The binder covered a long helical face of the target, a bacterial protein-glutamate O-methyltransferase, where aromatic and aliphatic side chains lay among lysines and arginines. It also covered the edge of a neighbouring β-strand.

Target sequence: MDVKPAGSEPVNPWFSKRAETLEDLKVRMLIQKLKIREKQVISHEMAHKTVGGKYAGSVHYEYTRGPDGRFYITGGEVSIDLSEEDSPEKTIRKMQIVRAAALAPADPSPQDLQVAQAATIKEIKARQELALLKEKEQSQPKGKLLNTKA

Starting minibinder, 94 residues: GVVLRIRPPGESEEAWEEIEEEVEEELDLIAEIFRAAANKNPETLKKLMERIRGNKELRDVLYDFLEEELKESGDDDEVLAAILAYLKEWREED

Here is the predicted structure of the unmutated complex.
């Protein structure tokens, strides 16, 4: 059923004449994809930055030199503060924001997902600490208010 | 406190390699399209053009490129005109 060609067909003179033209097209295609990638990276990192608010640091971009000699953004990162706060309530609120920031882009990276997981773990720990503090307060009533009438 | 860094999909070097591979695959397809048009094989040309119909990015760069080539070459290139006719039709549909 499969038929192999008996031999090669002659090269069409138009195609041979246009070889330099196809190289120019390749350069344009590379530049177009670099421009699209740059827009995607900027949008991705700005999503992290915007949602992360005060917990997000500086945006840092990685550049690639294109075939036109110009530099294009092809990667980037945003630092994020995963440290716990001085109370469980503050830590819970912070980790909700940090997790949302990590997941903010439409297509989060594996590293973004790792940060979201770390924020989730820290939130769970903080909720357990809060529950223990509330149990401790319920088992130690404030009898001093009655005694300070003296 | 501990600071972690959020990174987008694709490292700079990895992203460049992906772009190069994608362009090489697309350019191979475009070379087949040019060959079919130059050999005046309208059924083959139609099949190959259909393979890029859903790729708006490729159609746009090819359209702009061919329009410029026709302008510079003095507009008698039947090969470029045949391909451009497909792209013009689809551009109006977008």

The binder's first helix ran along the target from Trp14 to Arg37, with its third helix alongside, while its short strand paired with target Val78 and Ile80. Each round made several replacements together in the running best. All structures and outcomes here came from computation, and none was measured in an experiment.

## Round 1

The predicted verdict on E11Q/I30V/D77P was an equivalent binder. In the first helix, the shorter Val30 gave up most of isoleucine's packing against target Leu25 and Met29. Loop residue Pro77 lost aspartate's bonds to target Trp14 and Arg18, but binder Asp75 picked up a salt bridge to that arginine, perhaps compensating.

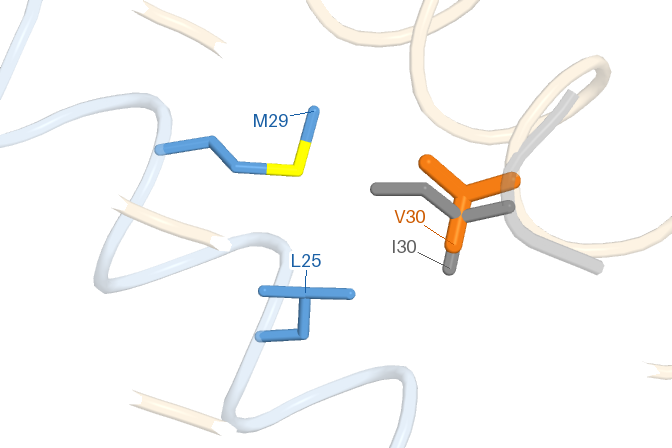
I30V, with the old side chain in gray, the new one in orange, and target Leu25 and Met29 in blue. Only one of the repeated predictions is pictured each time, with dashes for its possible hydrogen bonds; only those that persist from model to model count as bonds in the text.

## Round 2

I6A/D28R/F65W made predicted binding no different. In the strand, Ala6 lost isoleucine's contacts with target His48, Val78, Ile80 and Asp112. In the third helix, Trp65 added a hydrogen bond to the backbone of target Thr21, so a gain may have offset a loss. Position 28 made no lasting contact either way.

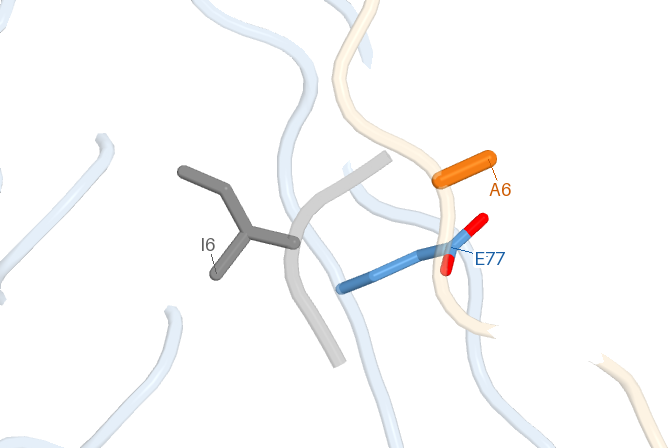
I6A near target Glu77, with the old binder laid onto the new pose.

## Round 3

Carrying R7H/V61I/E69K, the modelled complex appeared as stable as the running best. Loop residue His7 added hydrogen bonds to target His44, Ser109, Gln111 and Asp112, mostly through its backbone. Ile61 kept valine's partners. Lys69 traded a salt bridge with target Arg18 for one with Asp24, but sat near the like-charged Arg28.

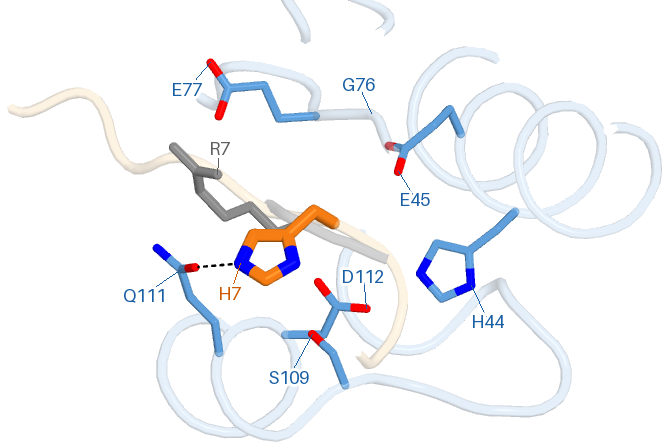
R7H among target His44, Glu77, Ser109, Gln111 and Asp112.

## Round 4

The R7W/P8A/E24R variant's predicted affinity was maintained. Trp7 lay against target Arg37 and Val41 instead of Glu77, and Ala8 gave up only a glancing contact. Reversing the charge at position 24 removed a salt bridge to target Lys26, suggesting that this pairing was dispensable.

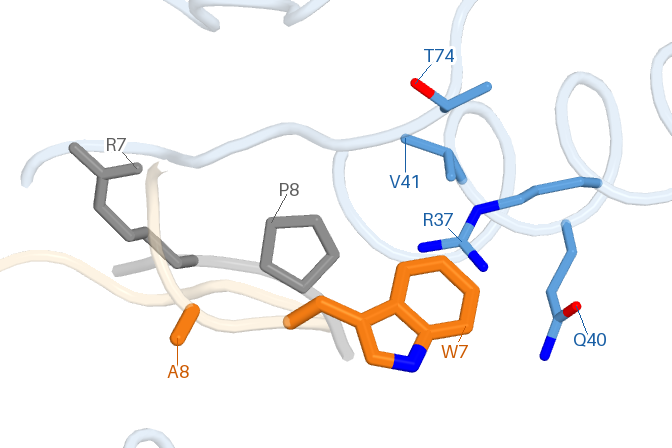
R7W/P8A near target Arg37 and Val41, with the old binder overlaid on the new pose.

## Round 5

Following G1S/E11M/I19E, the binder was predicted to bind more weakly. Ile19, in the first helix, had rested against target Lys33 and Leu34, whereas glutamate only grazed Lys33. Positions 1 and 11 had been peripheral, so putting a charge in place of this hydrophobic contact was the likeliest cause.

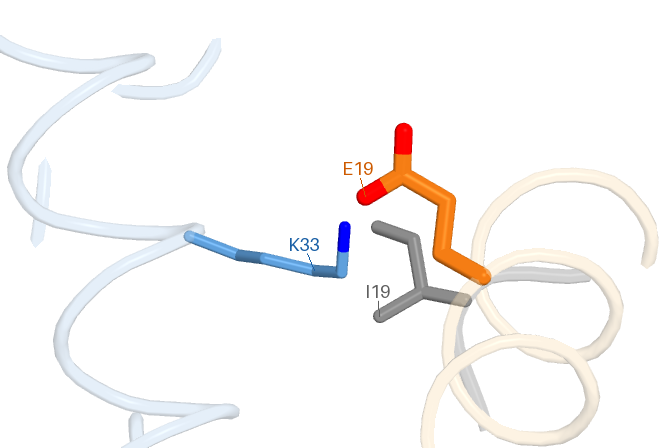
I19E beside target Lys33, with the old binder overlaid on the new pose.

## Round 6

For E11T/L27F/R35Q, the computed verdict was an improved binder, and it became the running best. Midway along the first helix, Phe27 kept leucine's contacts with target Leu25, Lys26 and Met29 and also reached Leu22. Gln35 settled against target Phe15, while Thr11 stayed peripheral. Binder Arg7 and Pro8 also engaged target His44 and Val41, respectively. Fuller hydrophobic coverage plausibly helped, though no replacement was tested alone.

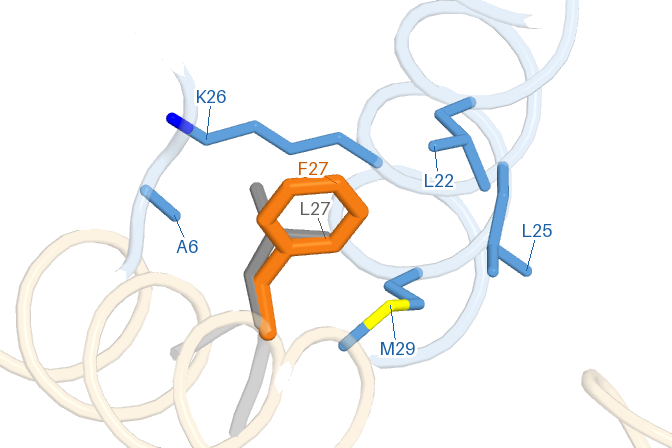
L27F among target Leu22, Leu25, Lys26 and Met29.

## Round 7

V2P/R7P/A15G made predicted binding weaker. Arg7's backbone had bonded to target His44, Ser109 and Asp112; Pro7 bonded to Arg37 instead, and Gly15 lost alanine's packing on that arginine. The pose shifted, with Pro2 pairing to target Ile80 while binder Leu4 and Ile6 lost their strand hydrogen bonds. Proline's rigid backbone and missing amide hydrogen may have upset the register.

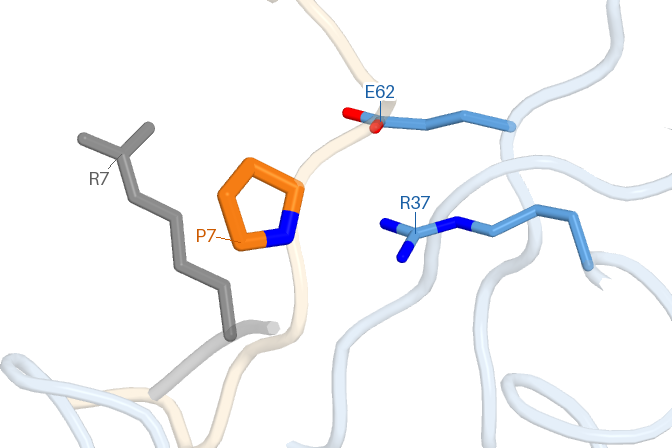
R7P near target Arg37 and Glu62, with the old binder overlaid on the new pose.

## Round 8

With R7G/E26W/E69A, the modelled complex looked as stable as the running best. Gly7 retained the backbone hydrogen bonds, so these apparently needed no side chain. Trp26 exchanged a salt bridge with target Lys33 for packing against Met29 and Lys33. Ala69 shed both a contact with target Thr21 and a possible repulsion from Asp24.

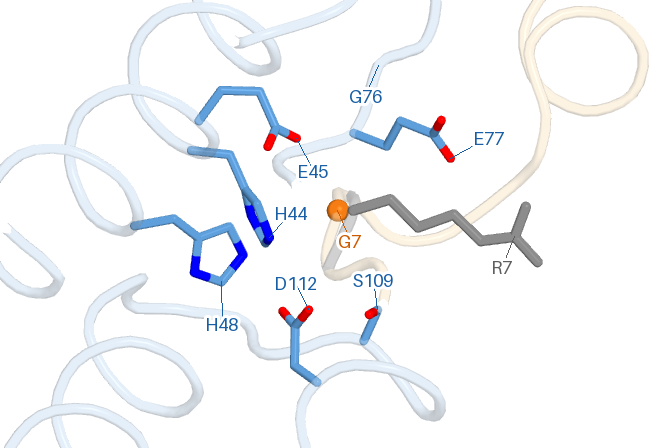
R7G near target His44, Ser109 and Asp112.

## Round 9

The E22Q/D28Y/F34L variant's computed affinity held steady. In the first helix, Leu34 kept phenylalanine's contacts with target Trp14 and Phe15, which may have sufficed, although it missed Leu22 and Leu25. Gln22 lay against target Lys33 without the former salt bridge, and Tyr28 stayed off the interface.

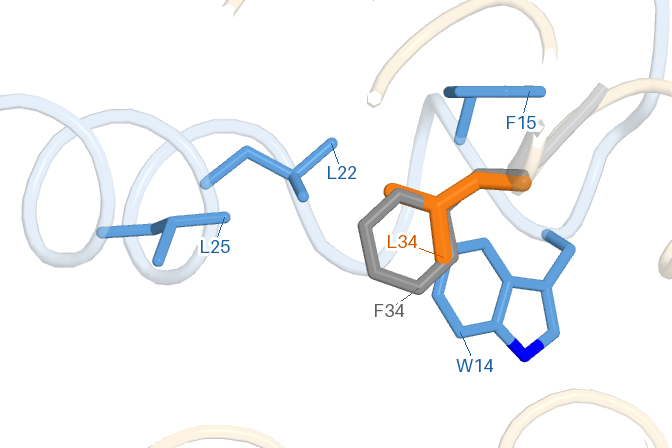
F34L near target Trp14, Phe15, Leu22 and Leu25.

## Round 10

After I6F/V23Q/F27Q, the binder was expected to bind about as strongly as before. Phe6 kept isoleucine's contacts and extended to target Ala101 and Ala102, while Gln23 added a hydrogen bond to the backbone of target Lys26. These gains may have balanced Gln27's loss of target Leu22 and Leu25.

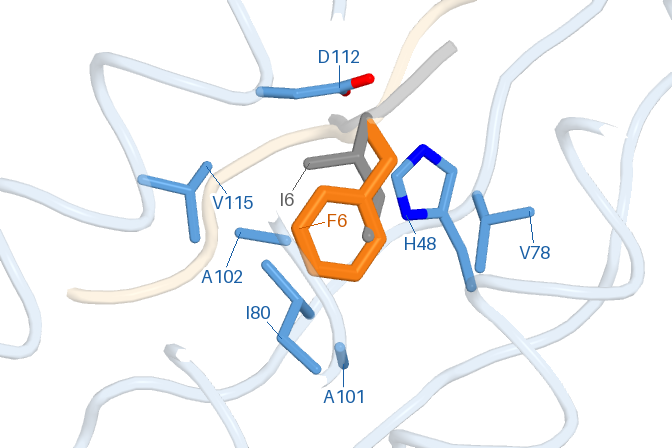
I6F among target His48, Val78, Ile80, Ala101, Ala102 and Val115.

## Round 11

The predicted verdict on I19S/F27E/A31R was a severely impaired binder. Ser19 no longer reached target Leu34. Glu27 formed a salt bridge with target Lys26, but lost Leu22, Leu25 and Met29 and approached the like-charged Glu23. Arg31 only brushed the surface. Stripping hydrophobic packing from both 19 and 27 probably cost far more than the salt bridge returned.

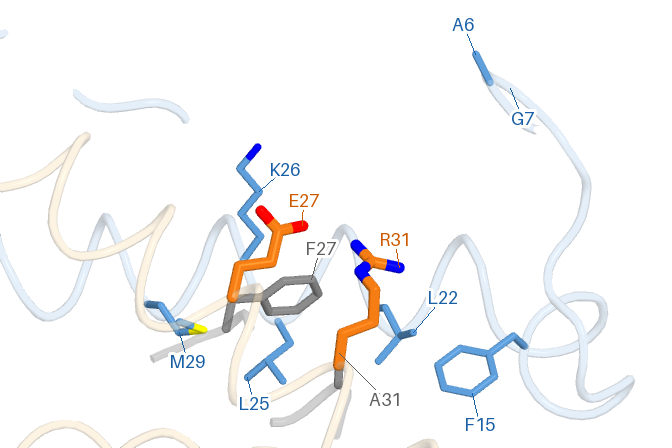
F27E/A31R near target Phe15, Leu22, Leu25, Lys26 and Met29.

## Round 12

A15Q/A38E/D60S weakened predicted binding. Gln15 added a hydrogen bond to target Arg37, and position 60 remained marginal. Glu38 traded alanine's packing against target Asn12 and Trp14 for a salt bridge with Arg18, while binder Ser12 and Trp16 each lost some contact. Larger polar side chains may have fitted poorly where the first helix lay close to the target.

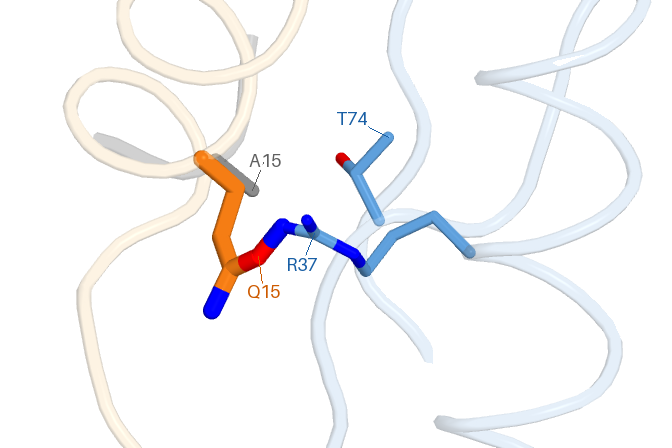
A15Q near target Arg37 and Thr74.

## Round 13

Carrying I6G/R7M/F34H, the modelled complex appeared far less stable than the running best. Gly6 lost isoleucine's packing and its pairing with target Val78, and Met7 lost the loop's hydrogen bonds. The more polar His34 withdrew from target Trp14, Phe15 and Leu25. Loosening both ends of the interface together may explain the large drop.

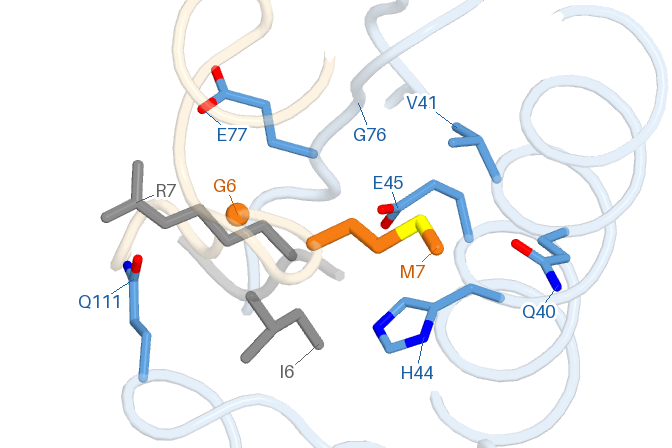
I6G/R7M near target His44, Glu45, Glu77 and Gln111.

## Round 14

The P8S/G10D/L80F variant's predicted affinity was essentially unchanged. In the loop, Ser8 gained hydrogen bonds to target Glu45 and Gly76, while Asp10 lost glycine's backbone bond to target Arg37. In the fourth helix, Phe80 kept target Trp14 and added Thr21. These exchanges seemed to cancel out.

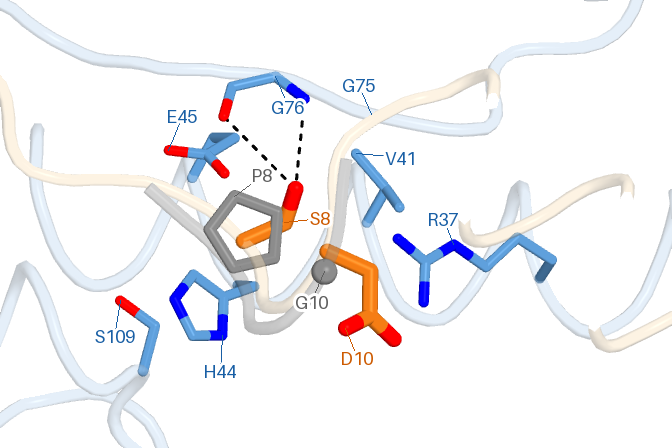
P8S/G10D near target Arg37, Glu45 and Gly76.

## Round 15

Following V2P/S12A/F65W, the binder was predicted to bind more strongly, and it became the running best. Trp65 kept phenylalanine's packing, reached target Leu22 and bonded to the backbone of Thr21, as an indole NH can. Pro2 preserved the backbone pairing with target Leu82. Ala12 lost serine's hydrogen bonds but still rested on target Glu62 and Thr74. Tryptophan offered an attractive explanation, yet F65W had brought no net gain with other partners in round 2, so the credit belonged to the combination.

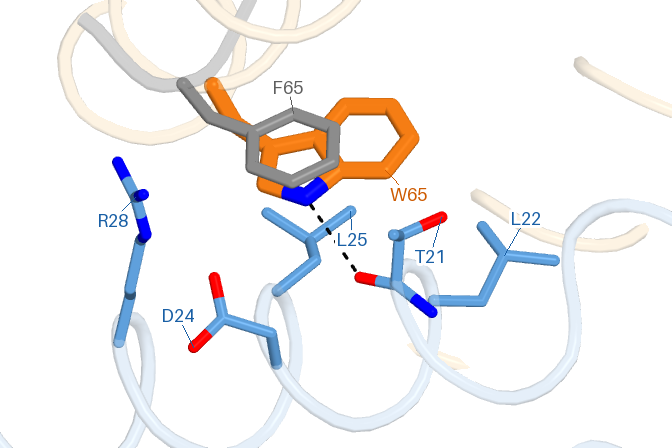
F65W among target Thr21, Leu22, Leu25 and Arg28.

## What the predictions favored

The overall best came from round 15. It carried E11T/L27F/R35Q and V2P/S12A/F65W, had a confidently modelled interface, and was predicted to bind better than the start.

Final sequence: GPVLRIRPPGTAEEAWEEIEEEVEEEFDLIAEIFQAAANKNPETLKKLMERIRGNKELRDVLYDWLEEELKESGDDDEVLAAILAYLKEWREED

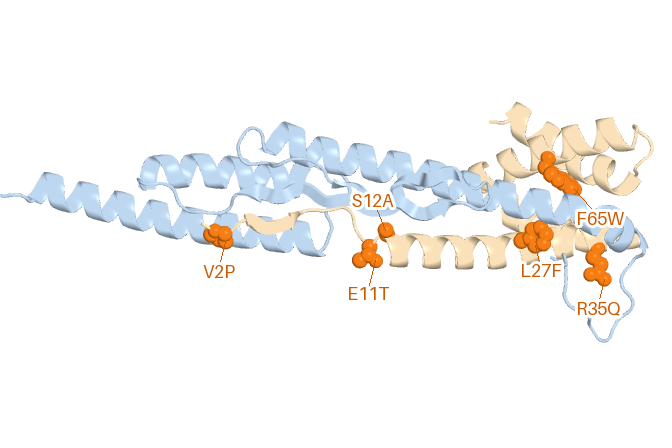
The final complex, with the target in pale blue, the binder in pale orange and side chains that differ from the start as orange spheres.

The predictions favored broad hydrophobic coverage of the target helix. In the best design, binder Phe27 and Trp65 both met target Leu22 and Leu25, Ile19 met target Lys33 and Leu34, and Phe34 met target Trp14 and Phe15. Leucine was tolerated at 34, as was glutamine at 27 alongside gains elsewhere. Small alanines remained at binder positions 15 and 38.

They also favored an intact strand pairing through binder Leu4 and Ile6, followed by a loop able to hydrogen-bond through its backbone. Isoleucine or phenylalanine packed most fully at 6, though alanine was tolerated once, and position 7 accepted arginine, histidine, tryptophan or glycine. Individual salt bridges from binder positions 22, 24, 26 and 69 appeared expendable.

The choices to avoid, each seen only in combination, were glutamate or serine at 19, glutamate at 27, larger polar residues at 15 and 38, proline at 7, and glycine at 6 together with methionine at 7 and histidine at 34.